Client: The target is a type II toxin-antitoxin system HigB family toxin from Rhodocytophaga aerolata.

Target sequence: MIVFPNREKIAKKNEYPESILHTLDAFYKIAYAAHWQTPSAVKQIFPEAEILKDGRIIIDIANQYHLIVKINPQFGAVHVQFFESYGKLSEILSSSSYLKKLEPLDKTTS

Starting binder: MSESERMLAYMRAVLREYMRELREARRRGDRADIKIFEEYIRETREHYPEQAREVREERRRGGNQ

In silico complex, binder last:
Amino acid sequence: MIVFPNREKIAKKNEYPESILHTLDAFYKIAYAAHWQTPSAVKQIFPEAEILKDGRIIIDIANQYHLIVKINPQFGAVHVQFFESYGKLSEILSSSSYLKKLEPLDKTTS
Amino acid sequence: MSESERMLAYMRAVLREYMRELREARRRGDRADIKIFEEYIRETREHYPEQAREVREERRRGGNQ
Repeated sequence: MIVFPNREKIAKKNEYPESILHTLDAFYKIAYAAHWQTPSAVKQIFPEAEILKDGRIIIDIANQYHLIVKINPQFGAVHVQFFESYGKLSEILSSSSYLKKLEPLDKTTS
Repeated sequence: MSESERMLAYMRAVLREYMRELREARRRGDRADIKIFEEYIRETREHYPEQAREVREERRRGGNQ
């Protein structure tokens, strides 16, 4: 699938540890080769991912960072919306009405 | 349509969606959401000229199908 934005734009936002960048690269490689038609297809590759009510997916990276993505099968696209540390993302979620309204479909089945 | 052309079309659709969401956030006075959608729009706009140039260069090489 196409992956937006490209990995380099995400990797340049902060000084990430090399182990984190390698894991991000692995996601980009998997997503580029993928043909995901549903959020459930993403969860089959990333079983601990959480699917939100609006179809966005939260993926844990090395137990330190969260990757929030949205798929659009009509465009064949994976949109990387957030790649932030757990603390930073928690801060954003607590302050945003848009993000607060997003709930996991079922967190226990993750 | 090439992957580059799909990316450019997707970026236009995303901008349209985010601009609509920003207008709605402004109407309800939601400062946190305003900031989020302004950032989303800014990031998408930063990438757009680069993507448009990539499409144009592909077409010049005779890769347009």

Consultant: All structures and binding effects here are model predictions, not experimental findings.

Client: The first mutant changes Y to F at position 10 and A to F at position 13, both in the binder's first helix. Y10 lies against target N72, F75, A77 and H79, hydrogen bonding to H79, while A13 touches target F75. Should it bind worse than the starting design?

Consultant: No, it is predicted to bind better, and becomes the incumbent. F10 gives up the hydrogen bond but keeps those neighbors and adds target F4, while F13 rests on F75. Salt bridges to target K70 and K9 disappear. Aromatic packing probably outweighs the polar losses, though neither mutation can be credited alone.

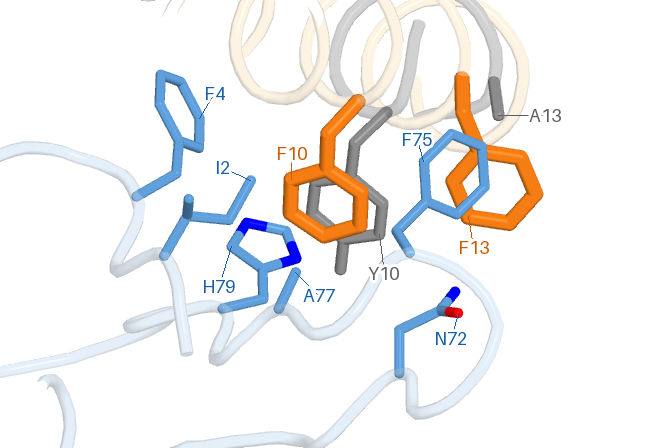
Y to F at position 10 and A to F at position 13 near target F4, F75 and H79, with old side chains gray, new ones orange and target residues blue. These views use one predicted model apiece and draw its polar contacts as dashes; the text counts only contacts that most of the models share.

Client: Next come M to L at position 7 and F to R at position 13. M7 sits against target I2 and F4, and F13 against F75. Keep or toss, binding-wise?

Consultant: Toss; predicted binding worsens greatly. The model cannot place this mutant reliably, so there are no new contacts to read. Branched leucine may fit less well than flexible methionine, or charged arginine may be a poor partner for F75.

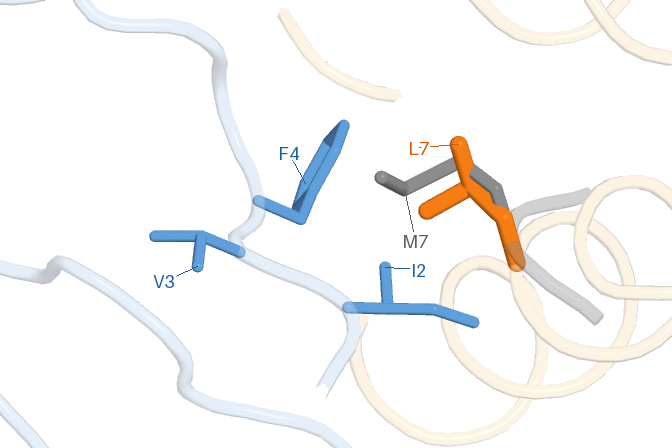
M to L at position 7, beside target I2, V3 and F4.

Client: Take Y to L at position 18 and A to Y at position 32. Y18 touches and hydrogen bonds to target H79; A32, in the second helix, grazes target S95 and S96. Does this mutant gain or lose affinity?

Consultant: Neither; computed affinity is about the same. L18 has no lasting contact, while Y32 settles against both serines. The changes may offset each other, or both positions may matter little.

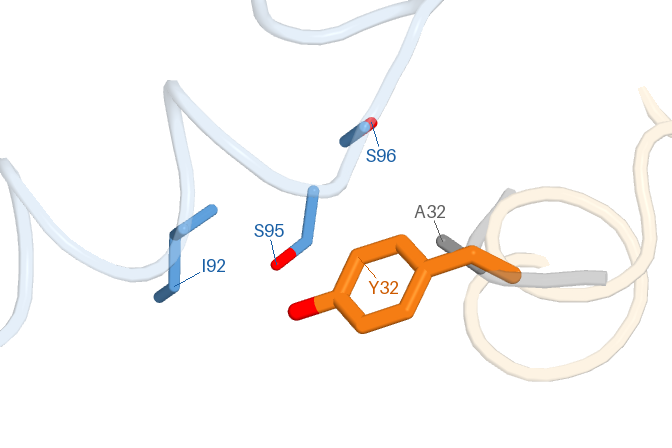
A to Y at position 32, beside target I92, S95 and S96.

Client: Binder E3 touches target I2 and Y32, and D30, in the loop between helices, hydrogen bonds to target S97. Would E to D at position 3 with D to N at position 30 tighten or loosen the grip?

Consultant: Neither, the predictions suggest. The shorter D3 retains only I2, and N30 preserves the bond to S97, which apparently needs no charge. Binder D33 gains a hydrogen bond to S97, while binder H47 loses one to target K9.

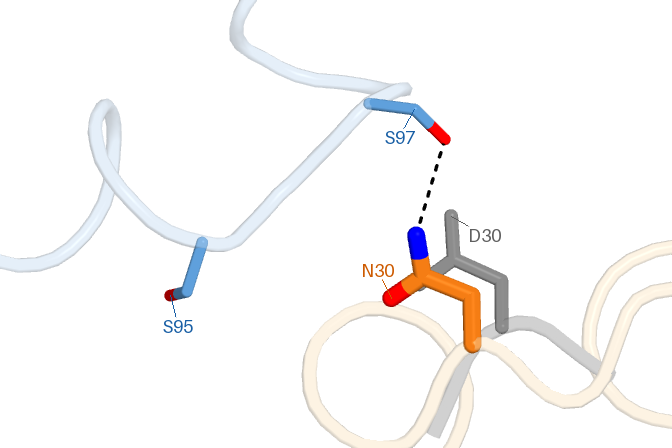
D to N at position 30, beside target S95 and S97.

Client: Consider M to Y at position 11, where methionine touches target F4, and Y to R at position 18, where tyrosine bonds to target H79. Should this bind worse than the incumbent?

Consultant: Yes, it is expected to bind worse. Y11 still meets F4, but R18 only brushes target H79, Q81 and Y98. Since the leucine mutant tolerates losing Y18, the cost may come from a poorly paired positive charge or from extra bulk at position 11.

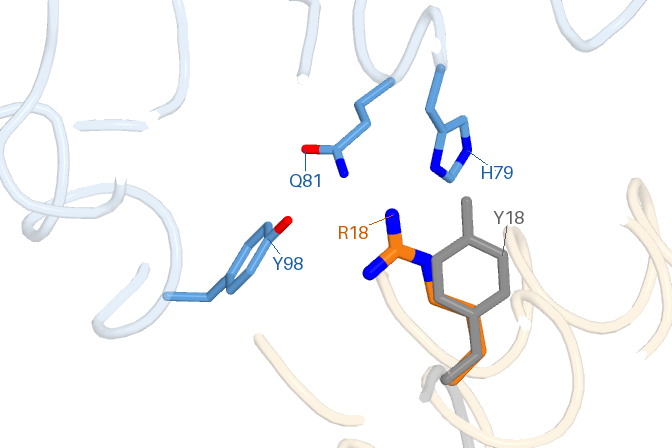
Y to R at position 18, beside target H79, Q81 and Y98.

Client: Now V to F at position 14 and H to Q at position 47. V14 touches target H79, and H47, in the second helix, touches and hydrogen bonds to target K9. Keep or toss?

Consultant: Either; predicted binding hardly changes, so the incumbent stays. Both new residues reach target F4, though Q47 lacks the bond to K9. F14 keeps H79, while binder F10 and Y18 lose it, with Y18 bonding to target Q81 and Y98 instead. The bigger ring seems mostly to redistribute contacts.

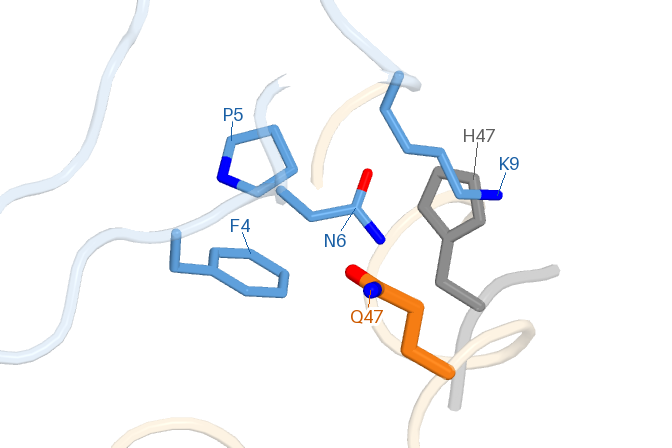
H to Q at position 47, beside target F4, P5, N6 and K9.

Client: With A to G at position 32 and F to I at position 37, is affinity gained or lost? A32 skims target S95 and S96, and F37 leans on target Y98.

Consultant: Neither; modelled affinity is roughly conserved. G32 skims the same serines, and I37 still leans on Y98. Position 32 appears permissive, and a sizeable nonpolar side chain may suffice at 37.

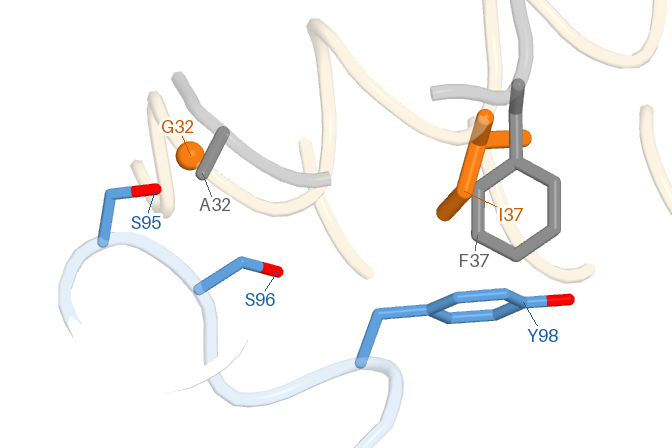
A to G at position 32 and F to I at position 37, beside target S95, S96 and Y98.

Client: Binder F10 nestles among target F4, N72, F75, A77 and H79, while I36 has only a glancing contact with target S96. Would F to L at position 10 with I to V at position 36 tighten or loosen the grip?

Consultant: Loosen it sharply, by prediction. No trustworthy bound arrangement emerges. Losing the flat ring at such a well-surrounded position is the likelier cause, although the smaller valine could also weaken the binder's own packing.

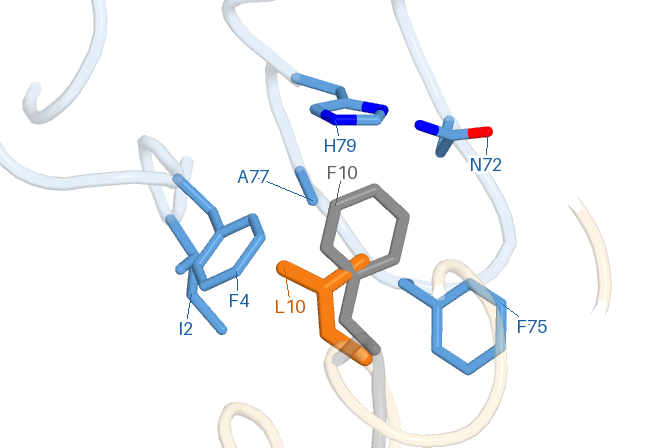
F to L at position 10, among target F4, N72, F75, A77 and H79.

Client: Then there is E to D at position 21 with Y to F at position 40. E21 just reaches target Y98, and Y40 hydrogen bonds to the backbone of target Q81. Should this mutant bind worse?

Consultant: No, it is predicted to be about level with the incumbent. D21 makes no persistent contact. F40, lacking the hydroxyl, loses the backbone bond and rests on target F82, plausibly an even trade.

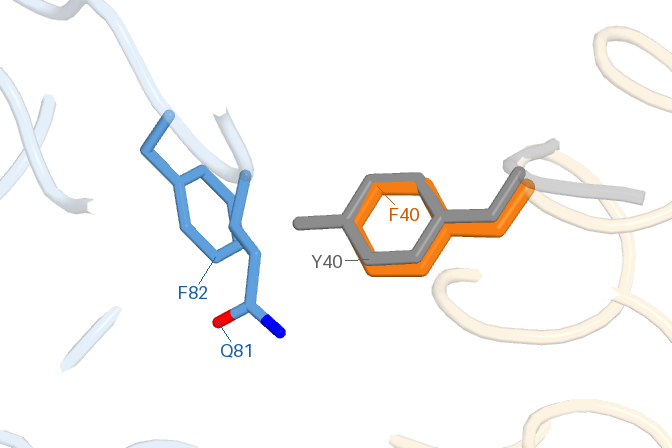
Y to F at position 40, beside target Q81 and F82.

Client: How about F to H at position 10 and M to Y at position 11? Both old residues touch target F4, and F10 also meets N72, F75, A77 and H79. Keep or toss?

Consultant: Either; computed binding is essentially unaffected. H10 keeps all those neighbors and adds a hydrogen bond to N72, while Y11 stays on F4. Binder Y18 and Y40 lose their hydrogen bonds to the target. A flat ring of similar size seems to serve at position 10, even a polar one. Y11 is tolerated here, which casts more suspicion on R18 in the earlier pair.

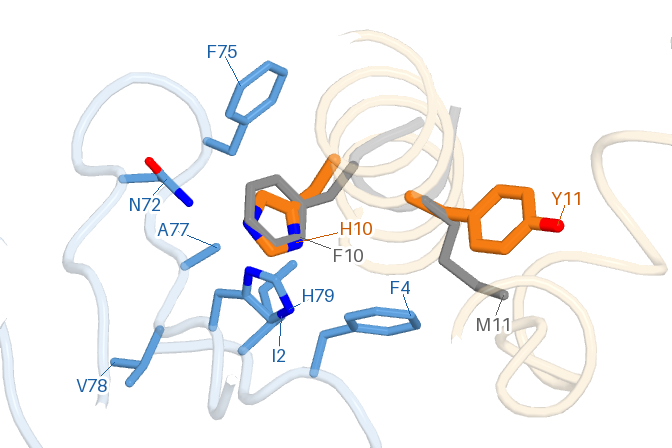
F to H at position 10 and M to Y at position 11, beside target F4, N72, F75 and H79.

Client: Explain whether F to W at position 10 with Y to F at position 18 gains or loses affinity. F10 spans the patch from target F4 to H79, and Y18 bonds to H79.

Consultant: It loses predicted affinity. W10 trades F4 for target I2 while keeping its other neighbors, and F18 touches H79 without the hydrogen bond. That bond appears dispensable in other mutants, so I suspect tryptophan is too large to sit as phenylalanine does.

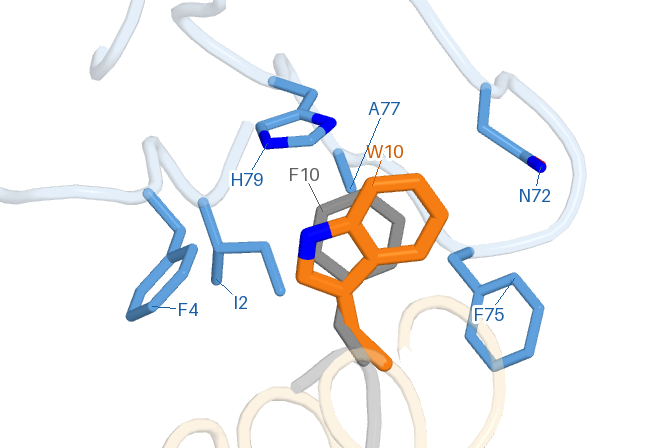
F to W at position 10, among target I2, F4, N72, F75, A77 and H79.

Client: Would F to L at position 10, paired with F to V at position 37, tighten or loosen the grip? F10 occupies that same patch, and F37 contacts target Y98.

Consultant: Loosen it, according to the model. L10 holds target N72, F75 and A77 but misses F4 and H79, while V37 still touches Y98. Both L10 mutants do badly in prediction, suggesting that leucine cannot cover the patch, though it never appears alone.

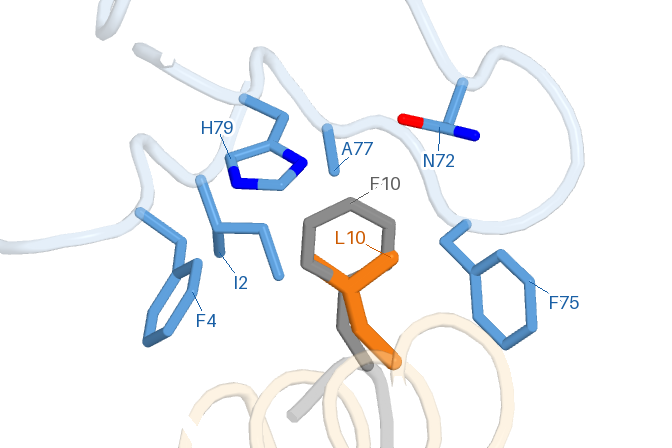
F to L at position 10, with target F4, N72, F75, A77 and H79.

Client: Binder R6 lies against target I2 and F75 and hydrogen bonds to the F75 backbone; E43 forms a salt bridge with target K13. Should R to L at position 6 with E to N at position 43 bind worse?

Consultant: Yes, the prediction is worse than the incumbent. L6 retains the packing but cannot make the hydrogen bond, and neutral N43 touches target K9 instead of pairing with K13. Either polar loss could be responsible.

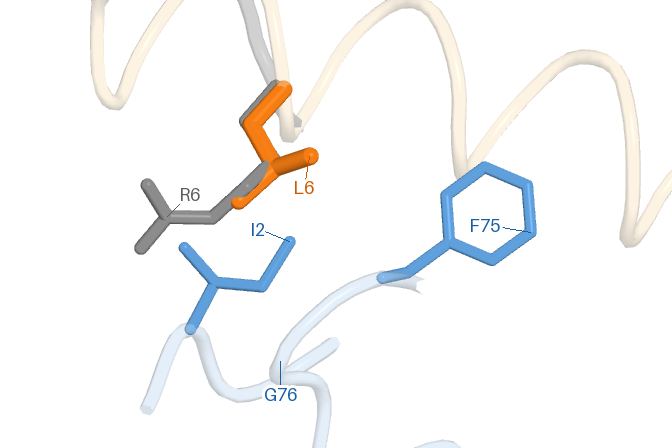
R to L at position 6, beside target I2, F75 and G76.

Client: Next are M to I at position 11 and Y to K at position 40. M11 touches target F4, and Y40 bonds to the target's Q81 backbone. Keep or toss?

Consultant: Keep; predicted binding improves, and this is the new incumbent. I11 stays on F4, and K40 both bonds to the Q81 backbone and lies against target F82. Binder H47 loses its bond to target K9 but reaches F4, and binder E50 regains its salt bridge with K9. Lysine's long chain and amino tip may combine what F40 and Y40 offer separately, but I11 could contribute too.

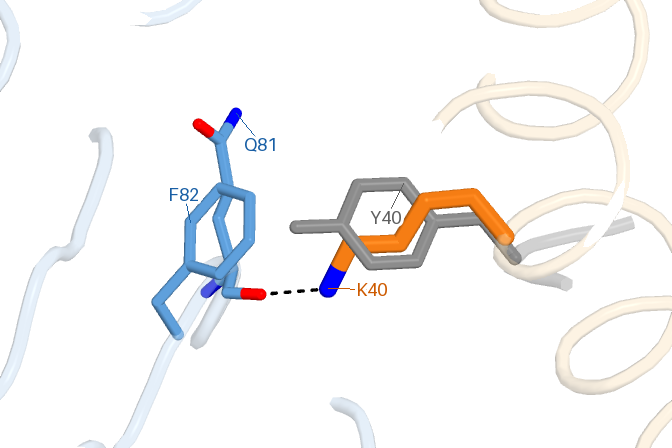
Y to K at position 40, beside target Q81 and F82.

Client: In this incumbent, neither E21 nor P49 touches the target consistently. Does E to Q at position 21 with P to K at position 49 gain or lose affinity?

Consultant: It gains computed affinity and becomes the incumbent. Q21 only grazes target Y98, and K49 has no regular partner. Binder R6 also loses its packing on target F75, and E43 its salt bridge with target K13. The contacts do not explain the gain; removing a proline from the second helix might steady it.

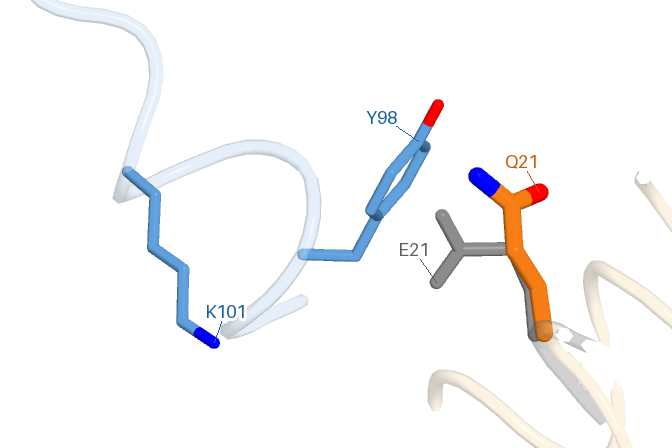
E to Q at position 21, near target Y98 and K101.

Client: Would F to A at position 10 with D to E at position 30 tighten or loosen the grip? F10 still contacts target F4, N72, F75, A77 and H79, and D30 bonds to target S97.

Consultant: Loosen it greatly, the model predicts. A10 retains only F4 and F75, and binder Y18 loses its bond to H79. E30 keeps the S97 bond, so the space left by the missing ring is the probable cause.

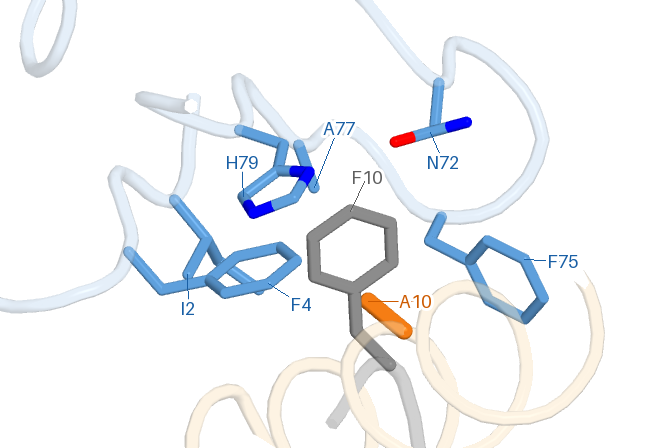
F to A at position 10, among target F4, N72, F75, A77 and H79.

Client: Which design comes out best overall?

Consultant: The incumbent carrying F10, I11, F13, Q21, K40 and K49. It is predicted to bind far better than the starting design, with a confidently modelled interface.

Final sequence: MSESERMLAFIRFVLREYMRQLREARRRGDRADIKIFEEKIRETREHYKEQAREVREERRRGGNQ

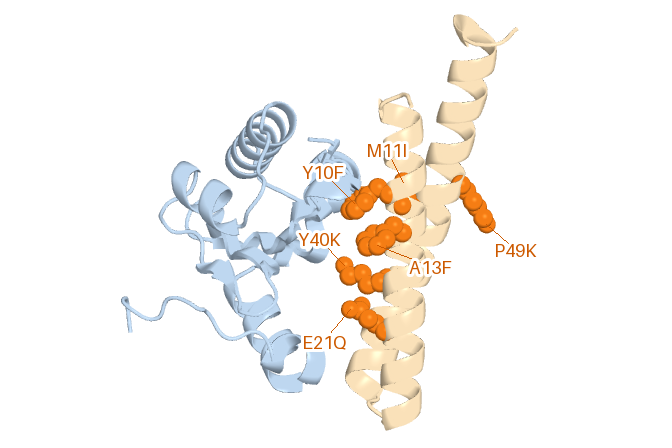
The final complex, with the target pale blue, the binder pale orange and side chains that differ from the start as orange spheres.

Client: What does this target want from a binder?

Consultant: The predictions favor a helix covering the target's patch of I2, F4, N72, F75, A77 and H79. Binder position 10 is central and suits a medium-sized flat ring, phenylalanine or histidine. Around it, the favored design has nonpolar M7, I11 and V14 against target F4, F13 against F75, and R6 bonding to the F75 backbone.

Further along, the predictions favor K40 against target Q81 and F82, a hydrogen-bonding side chain at binder position 30 for target S97, and a nonpolar one at 37 for Y98. Binder D33 bonds to that same stretch but is never varied. Position 32 is forgiving, and individual salt bridges seem expendable.

They disfavor alanine, leucine or tryptophan at position 10, arginine at 18, and the pairs L7 with R13 and L6 with N43. Every mutation comes with a partner, so these single-position preferences remain inferences.